User: What surface does this antibody Fv cover on UPF0342 protein BK133_09445?

Target: MNIHDKAYELAKALKESEEANLLKLAKEAAQADAEAKSMLDDFRERQAFLQQKMMAGEEPSAEDMEKMNKLYETISANPLIGKLLDAERRFAVVFEDVNRIISDVLKSIVD

Starting Fv: VH: EVTLKESGPALVKPTQTLTLTCTFSGFSLSTNPLGVGWIRQPPGKALEWLANIFWKGGTNYNPSLKNRLTISKDTSKNQVVLTMTNMDPVDTATYYCARTTNSIFLVWGQGTMVTVSS VL: DIQMTQSPSSLSASVGDRVTITCLASEDISNYLAWYQQKPGKAPKLLIYAADKLESGVPSRFSGSGSGTDYTLTISSLQPEDFATYYCQQYYTDPYTFGGGTKVEIK

Predicted complex (target, then binder):
């Protein structure tokens, strides 16, 4: 039994999963739509700006956080972004399930 | 207060190009996540979406009319312009512009009637 | 393209009546549905978005419901100012399509 061969089989199974395929399709659809792409790009830029502020030792104000929450509400109401966010969430569950299976093996060895 | 107003010719001959201008106030098309859309309504008939333009200049067109439509903006003048080529009597309608986000049309102009006739 | 079918095409009702208008989508639109009111000679006005959310300033007698392909606009107690034509619109995918309209006459 070769652990690396099994790891590649697992990676292939993840890549070919229904959740991964839906995520790929949702991402392509959002990037092809002028409004959705612009909303996502702007949201990602604002996230990055706040993250740089925090890394520079500044704490985001309540006003900053409220503006981000309102922007998130607006973009998540877009049908293409909503599908993308939902597909991201579903794939994240699959990925976390796999991580938990692997982590349980480690816990059983070091326990 | 958000307002929009359509302007352009009331009468166009078949084959001519229609140019409509939407002039708006109370918002700027330089601010996310705003857009302006065009919708038409033939007399006594349903509404038909034509095109949207967004704050970063991206556009969406109704696929059935894509080859005939061009939408552009002048953010400094708060104007959006729709051009429709090769007009036909079936294009007779009231044309509206509207502020849009997520393809919902939040605030509409009063509309302008365009008749296409010889 | 997603076809939106409204019924009835017209109706007559008295002030105070409960009015129900139906909108049927040709495929699942996942609550990406708006309702508009249009009075004669006027532009449409947004009433409801996301199937059941009232736009600011819209009277609470208007409500939306439904899911999947079947959606409903309800006016709980019809008022004289509610004489208008009502349109549904899907914004799930382009082209963004409207229903054929329902004319509400008060008599």
């Amino acid at each position: 039994m070769n652990i690396h061969d099994k790891a590649y089989e697992l990676a292939k199974a993840l890549k070919e999963s229904e959740e991964a395929n839906l995520l790929k399709l949702a991402k392509e659809a959002a990037q092809a739509d002028a409004e959705a792409k612009s909303m996502l790009d702007d949201f990602r830029e604002r996230q990055a700006f706040l993250q740089q502020k925090m890394m520079a030792g500044e704490e985001p104000s309540a006003e900053d956080m409220e503006k981000m929450n309102k922007l998130y509400e607006t973009i998540s109401a877009n049908p293409l972004i909503g599908k993308l966010l939902d597909a991201e969430r579903r794939f994240a569950v699959v990925f976390e399930d796999v991580n938990r299976i692997i982590s349980d093996v480690l816990k059983s060895i070091v326990d | 207060e958000v307002t929009l107003k359509e302007s352009g010719p009331a009468l166009v001959k078949p084959t001519q190009t229609l140019t409509l201008t939407c002039t708006f106030s109370g918002f700027s098309l330089s601010t996310n996540p705003l857009g302006v859309g065009w919708i038409r309504q033939p007399p006594g008939k349903a509404l038909e979406w034509l095109a949207n333009i967004f704050w970063k200049g991206g556009t969406n067109y109704n696929p059935s009319l894509k080859n005939r439509l061009t939408i552009s903006k002048d953010t400094s003048k708060n104007q959006v312009v729709l051009t429709m080529t090769n007009m036909d009597p079936v294009d007779t309608a009231t044309y509206y512009c509207a502020r849009t986000t997520n393809s919902i049309f939040l605030v509409w102009g009063q509309g302008t009637m365009v008749t296409v006739s010889s | 393209d997603i076809q939106m079918t409204q019924s009835p095409s017209s109706l007559s009702a008295s002030v105070g009546d409960r009015v129900t208008i139906t909108c049927l989508a040709s495929e699942d639109i996942s609550n990406y549905l708006a309702w508009y009111q249009q009075k004669p000679g006027k532009a449409p006005k947004l009433l409801i978005y996301a199937a059941d959310k009232l736009e600011s300033g819209v009277p609470s007698r208007f409500s939306g419901s439904g899911s999947g392909t079947d959606y409903t606009l309800t006016i709980s107690s019809l008022q004289p100012e509610d004489f208008a034509t009502y349109y549904c619109q899907q914004y799930y995918t382009d082209p963004y399509t409207f229903g054929g309209g329902t004319k509400v006459e008060i008599k």

Reply: It covers a mostly helical patch, including acidic Asp33, Glu35 and Asp42, nonpolar Met39 and Pro79, and basic Lys83. All structures and outcomes here are predictions, with no affinity measurements behind them. Antibody residues are marked heavy or light and numbered sequentially along each chain. Each mutant is built on and compared with the template, the best design so far.

User: Does the heavy S103G mutant retain less affinity than the template?

Reply: No, predicted affinity is about the same, and the template stays. Heavy Ser103 in CDR-H3 only grazes target Glu35, so its hydroxyl probably contributes little.

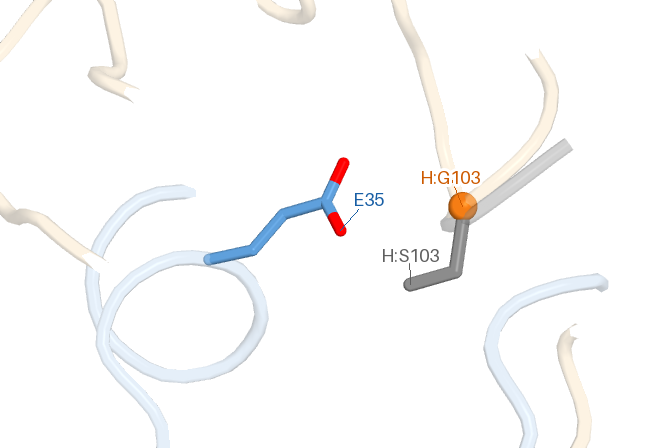
Heavy S103G beside target Glu35, with the old side chain gray, the new residue orange and the target blue. Dashes in these pictures mark polar contacts in a single prediction; some don't hold up in repeat predictions, and the text doesn't count them.

User: Does heavy N102Q loosen the hold on the target?

Reply: Yes, the modelled hold is reduced. Heavy Asn102 in CDR-H3 hydrogen-bonds to target Asn78 and the backbone of target Thr74, while its own backbone bonds to target Glu35. The mutant cannot be placed reliably, but glutamine's extra methylene may push the amide past its partners.

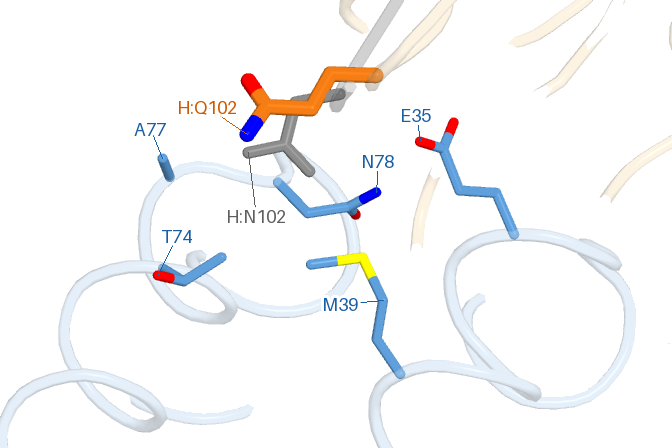
Heavy N102Q with target Glu35, Thr74 and Asn78.

User: With heavy F54W, heavy S103T and light Y32G, should we expect improvement?

Reply: No, expect a decline. Heavy Phe54 in CDR-H2 rests against target Ala34 and Glu35, and light Tyr32 in CDR-L1 against target Pro79. Tryptophan may crowd the first site, glycine removes the ring from the second, and threonine adds a branch near target Glu35. The new geometry is uncertain, and no single mutation can be blamed.

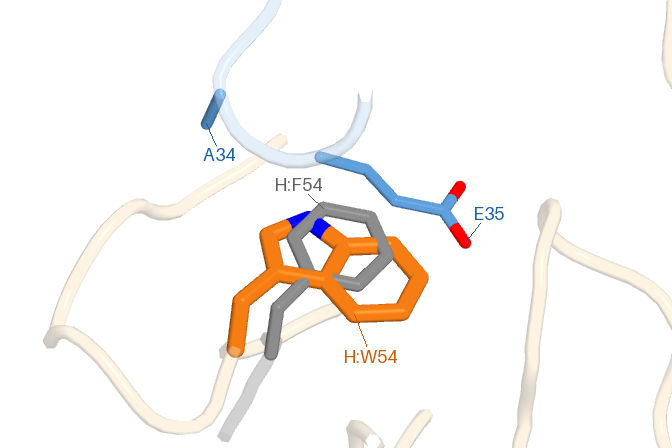
Heavy F54W with target Ala34 and Glu35.

User: Do heavy T101H, heavy N102Q and light Y32L disrupt association?

Reply: Yes, predicted association is disrupted. The glutamine is already unfavorable alone. Histidine adds bulk where heavy Thr101 in CDR-H3 skims target Glu35, Met39 and Thr74, and leucine replaces the ring against target Pro79. Without a dependable structure, their contributions remain unclear.

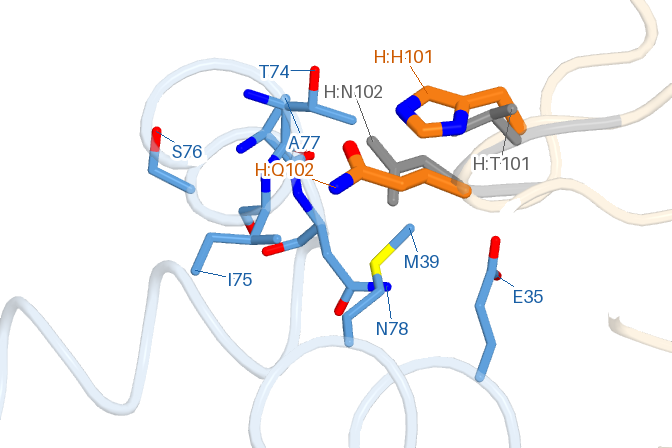
Heavy N102Q and T101H laid onto the template's pose, near target Glu35, Met39, Thr74 and Asn78.

User: Does the heavy N32S mutant retain less affinity?

Reply: No, it is predicted to hold more, and it becomes the template. Heavy Asn32 in CDR-H1 presses against target Asp42 and hydrogen-bonds to it. Serine keeps the bond with less bulk, and heavy Trp55 in CDR-H2 gains contact with target Glu35. The smaller donor may let neighboring loops settle closer.

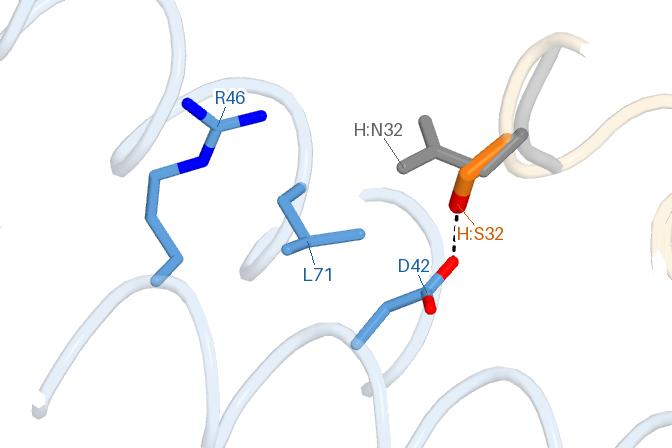
Heavy N32S with target Asp42, Arg46 and Leu71.

User: Does heavy T101N weaken the hold?

Reply: Yes, the computed hold is greatly reduced. Heavy Thr101 only brushes the target and the mutant's placement is uncertain, so contacts don't explain this. Threonine's branched side chain might support the shape of CDR-H3.

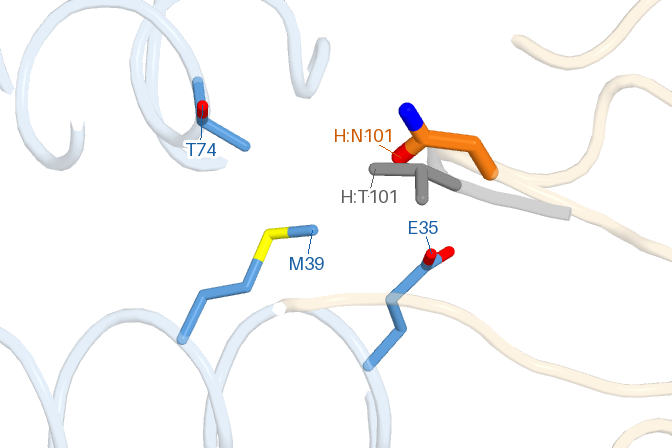
Heavy T101N with target Glu35, Met39 and Thr74.

User: Should we expect heavy S32N, P33L and N102H to improve the binder?

Reply: No, expect a steep decline. This undoes the favorable serine, replaces heavy Pro33, which lies against target Thr74, and substitutes a ring for the hydrogen-bonding amide of heavy Asn102. Each adds bulk and could contribute, but no trustworthy arrangement emerges.

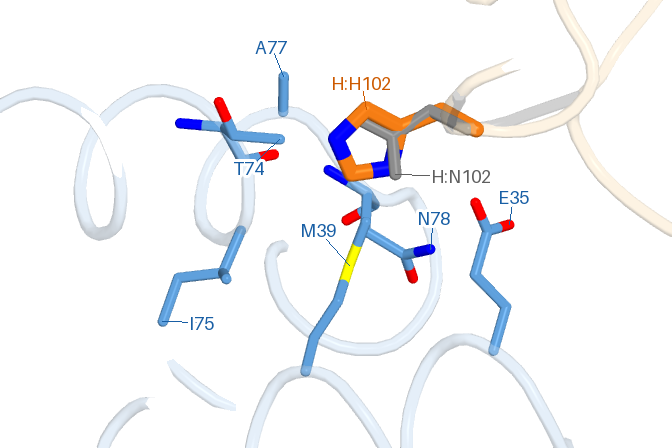
Heavy N102H laid onto the template's pose, near target Glu35, Thr74 and Asn78.

User: Does light Y32V disrupt association?

Reply: Yes, modelled association is severely disrupted. Light Tyr32 lies against target Pro79, and aromatic faces pair well with proline rings. Valine's contacts are unresolved, but it is probably too short to supply that surface.

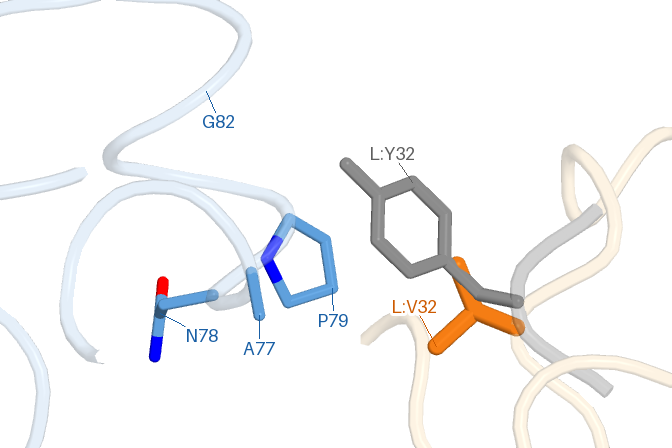
Light Y32V with target Asn78, Pro79 and Gly82.

User: Does the mutant with heavy P33S, heavy N102K and light Y32M retain less affinity?

Reply: Yes, it is predicted to retain far less, with no reliable binding position. Lysine is unlikely to reproduce asparagine's bonds to target Thr74 and Asn78, methionine offers target Pro79 no flat face, and serine may loosen CDR-H1. These effects cannot be separated.

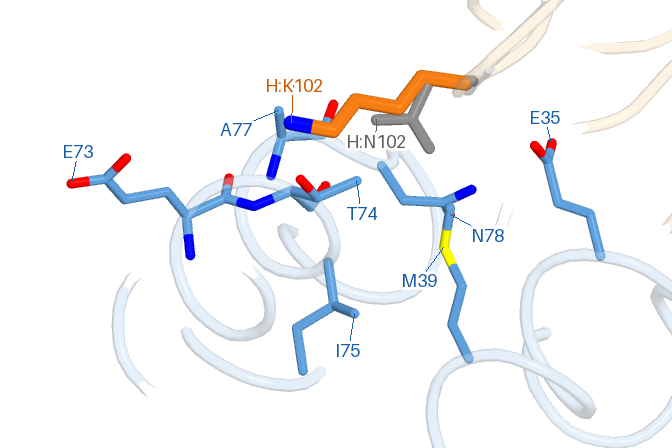
Heavy N102K laid onto the template's pose, near target Glu35, Thr74 and Asn78.

User: Does light D94K reduce the hold?

Reply: No, the predicted hold becomes firmer, and this mutant is the new template. Light Asp94 in CDR-L3 has no stable partner and, in the starting design, sits near the similarly negative target Asp33. Lysine forms a salt bridge there, plausibly turning repulsion into attraction. Heavy Asn60 also gains a hydrogen bond to the backbone of target Ala34.

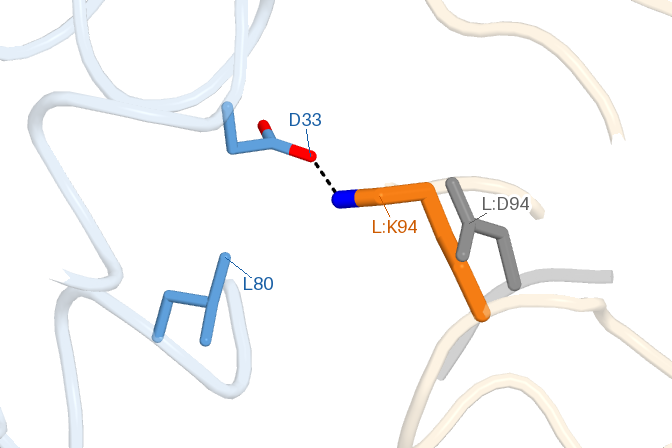
Light D94K with target Asp33 and Leu80.

User: If we introduce heavy F54N, N102E and S103K, should the binder improve?

Reply: No, expect a large decline. The ring against target Ala34 disappears, glutamate brings negative charge near target Glu35 while removing a hydrogen-bond donor, and lysine lengthens a small side chain. Any of these may matter, and the new contacts are uncertain.

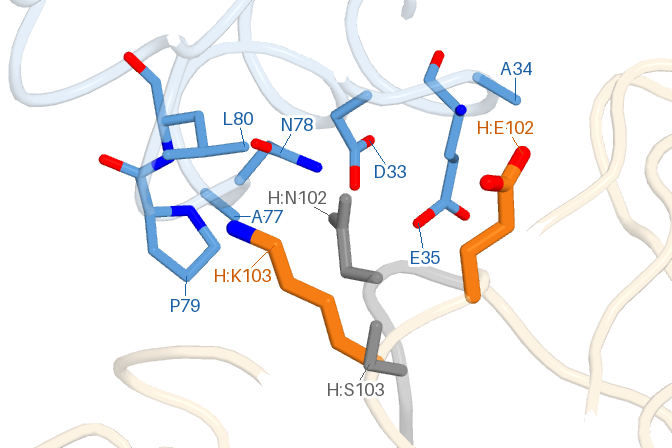
Heavy N102E and S103K laid onto the template's pose, near target Glu35, Asn78 and Pro79.

User: Do heavy P33G, heavy S103G and light Y92D disrupt association?

Reply: No, computed association is promoted, and all three enter the template. Light Tyr92 in CDR-L3 touches and hydrogen-bonds to target Lys83, whereas aspartate forms a salt bridge with it. Heavy Gly33 gives up proline's contact with target Thr74 and skims target Glu35 and Met39, while heavy Gly103 still grazes target Glu35. Heavy Asn102 gains packing against target Ala77, though heavy Lys56 loses a salt bridge to target Glu45. Charge pairing and loop flexibility may both help, but only heavy S103G appears alone, with little effect.

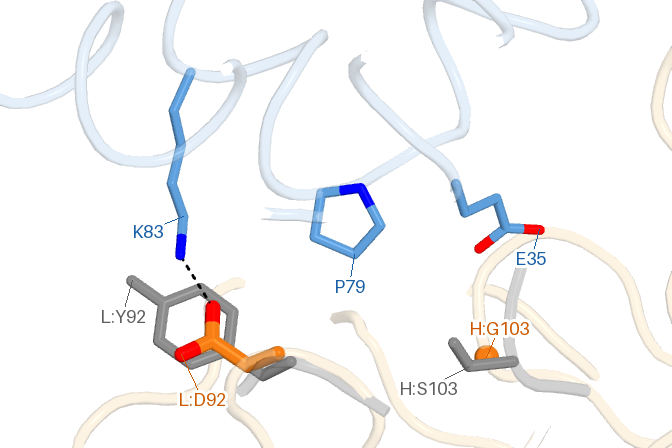
Light Y92D and heavy S103G with target Glu35, Pro79 and Lys83.

User: Does the heavy W55K mutant retain less affinity?

Reply: Yes, predicted affinity falls sharply. Heavy Trp55 covers target Ser38 and Met39 and hydrogen-bonds to target Asp42. Lysine makes a salt bridge to that aspartate but loses the packing. Heavy Lys56 also leaves target Ser38, and heavy Asn60 loses its bond to target Ala34. A charge pair apparently cannot replace the broad ring.

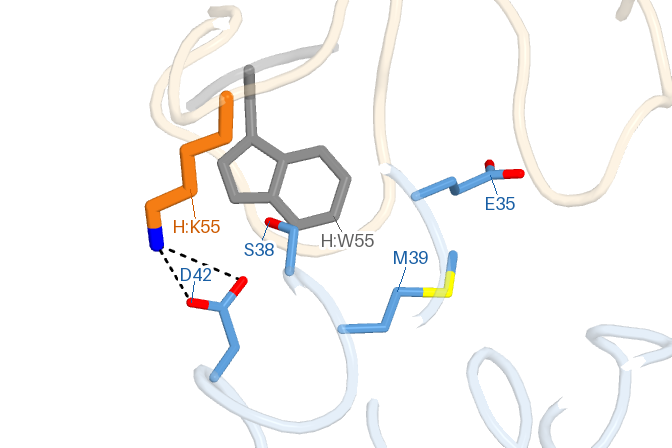
Heavy W55K with target Ser38, Met39 and Asp42.

User: Does heavy W55Q loosen the hold?

Reply: Yes, the modelled hold is much weaker. Glutamine scarcely reaches target Asp42, and the same neighboring contacts vanish. Both replacements can donate hydrogen bonds, which suggests that tryptophan's size and shape are what count.

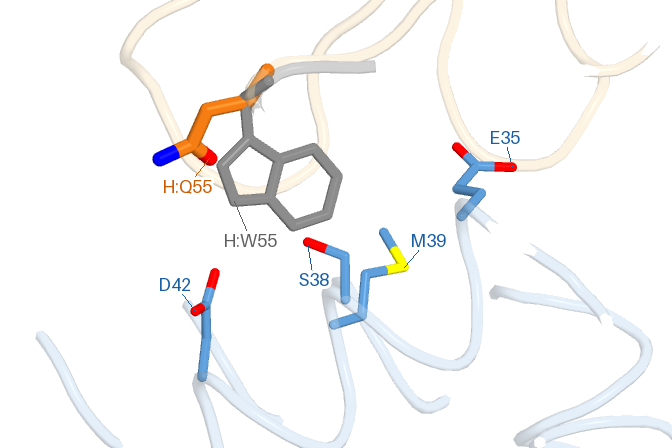
Heavy W55Q with target Ser38, Met39 and Asp42.

User: With heavy F54R, light Y32F and light D92T, should we expect improvement?

Reply: No, expect a large decline. Heavy Arg54 leaves target Ala34, lies along target Glu35, Ser38 and Met39, hydrogen-bonds to that serine and forms a salt bridge with target Asp42. It seems to displace heavy Trp55, which loses its contacts there. Light Phe32 still meets target Pro79, but light Thr92 loses the bridge to target Lys83. Gains elsewhere, including heavy Lys56 pairing with target Glu45, apparently don't compensate, though no mutation is isolated.

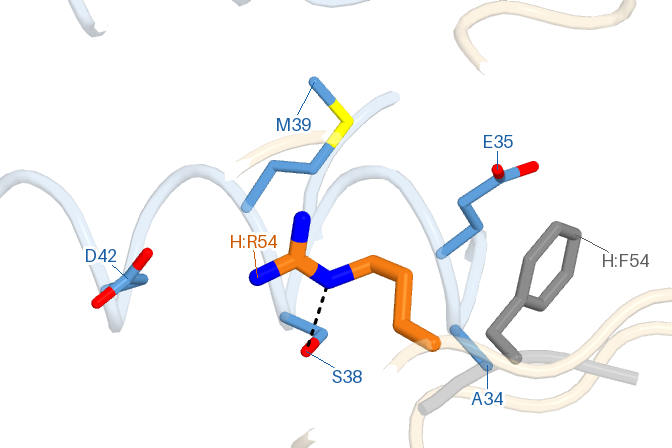
Heavy F54R with target Ala34, Glu35, Ser38, Met39 and Asp42.

User: Which design ranks best overall?

Reply: The one carrying heavy N32S, P33G and S103G with light Y92D and D94K. It is predicted to bind far better than the start, with a confidently modelled interface.

Final Fv: VH: EVTLKESGPALVKPTQTLTLTCTFSGFSLSTSGLGVGWIRQPPGKALEWLANIFWKGGTNYNPSLKNRLTISKDTSKNQVVLTMTNMDPVDTATYYCARTTNGIFLVWGQGTMVTVSS VL: DIQMTQSPSSLSASVGDRVTITCLASEDISNYLAWYQQKPGKAPKLLIYAADKLESGVPSRFSGSGSGTDYTLTISSLQPEDFATYYCQQYDTKPYTFGGGTKVEIK

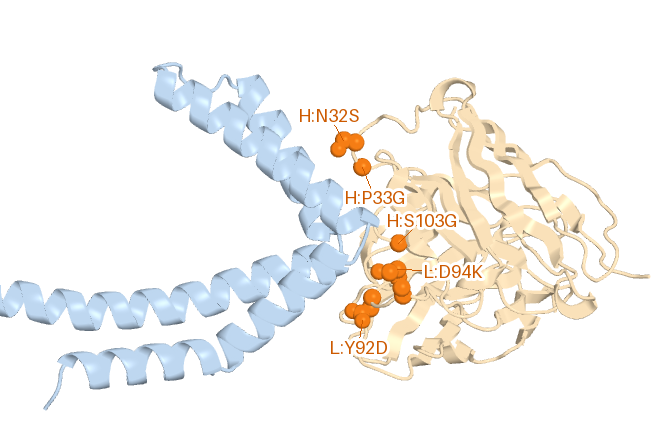
The whole final complex, with the target pale blue, the binder pale orange and side chains that differ from the start as orange spheres.

User: What does this target want from a binder?

Reply: The predictions favor aromatic packing, with heavy Trp55 over target Ser38 and Met39 and light Tyr32 against target Pro79. Heavy Phe54 against target Ala34 fits that pattern, though it never changes alone. They also favor compact hydrogen-bonding side chains: heavy Ser32 for target Asp42, and heavy Asn102 for target Thr74 and Asn78. Complementary charges complete the site, with light Lys94 facing target Asp33 and light Asp92 facing target Lys83, the latter supported only alongside the two glycines.

They argue against lengthening heavy Asn102, shrinking light Tyr32 to valine, trading heavy Trp55 for a flexible polar side chain, or assuming that heavy Thr101 is free to change because it hardly meets the target.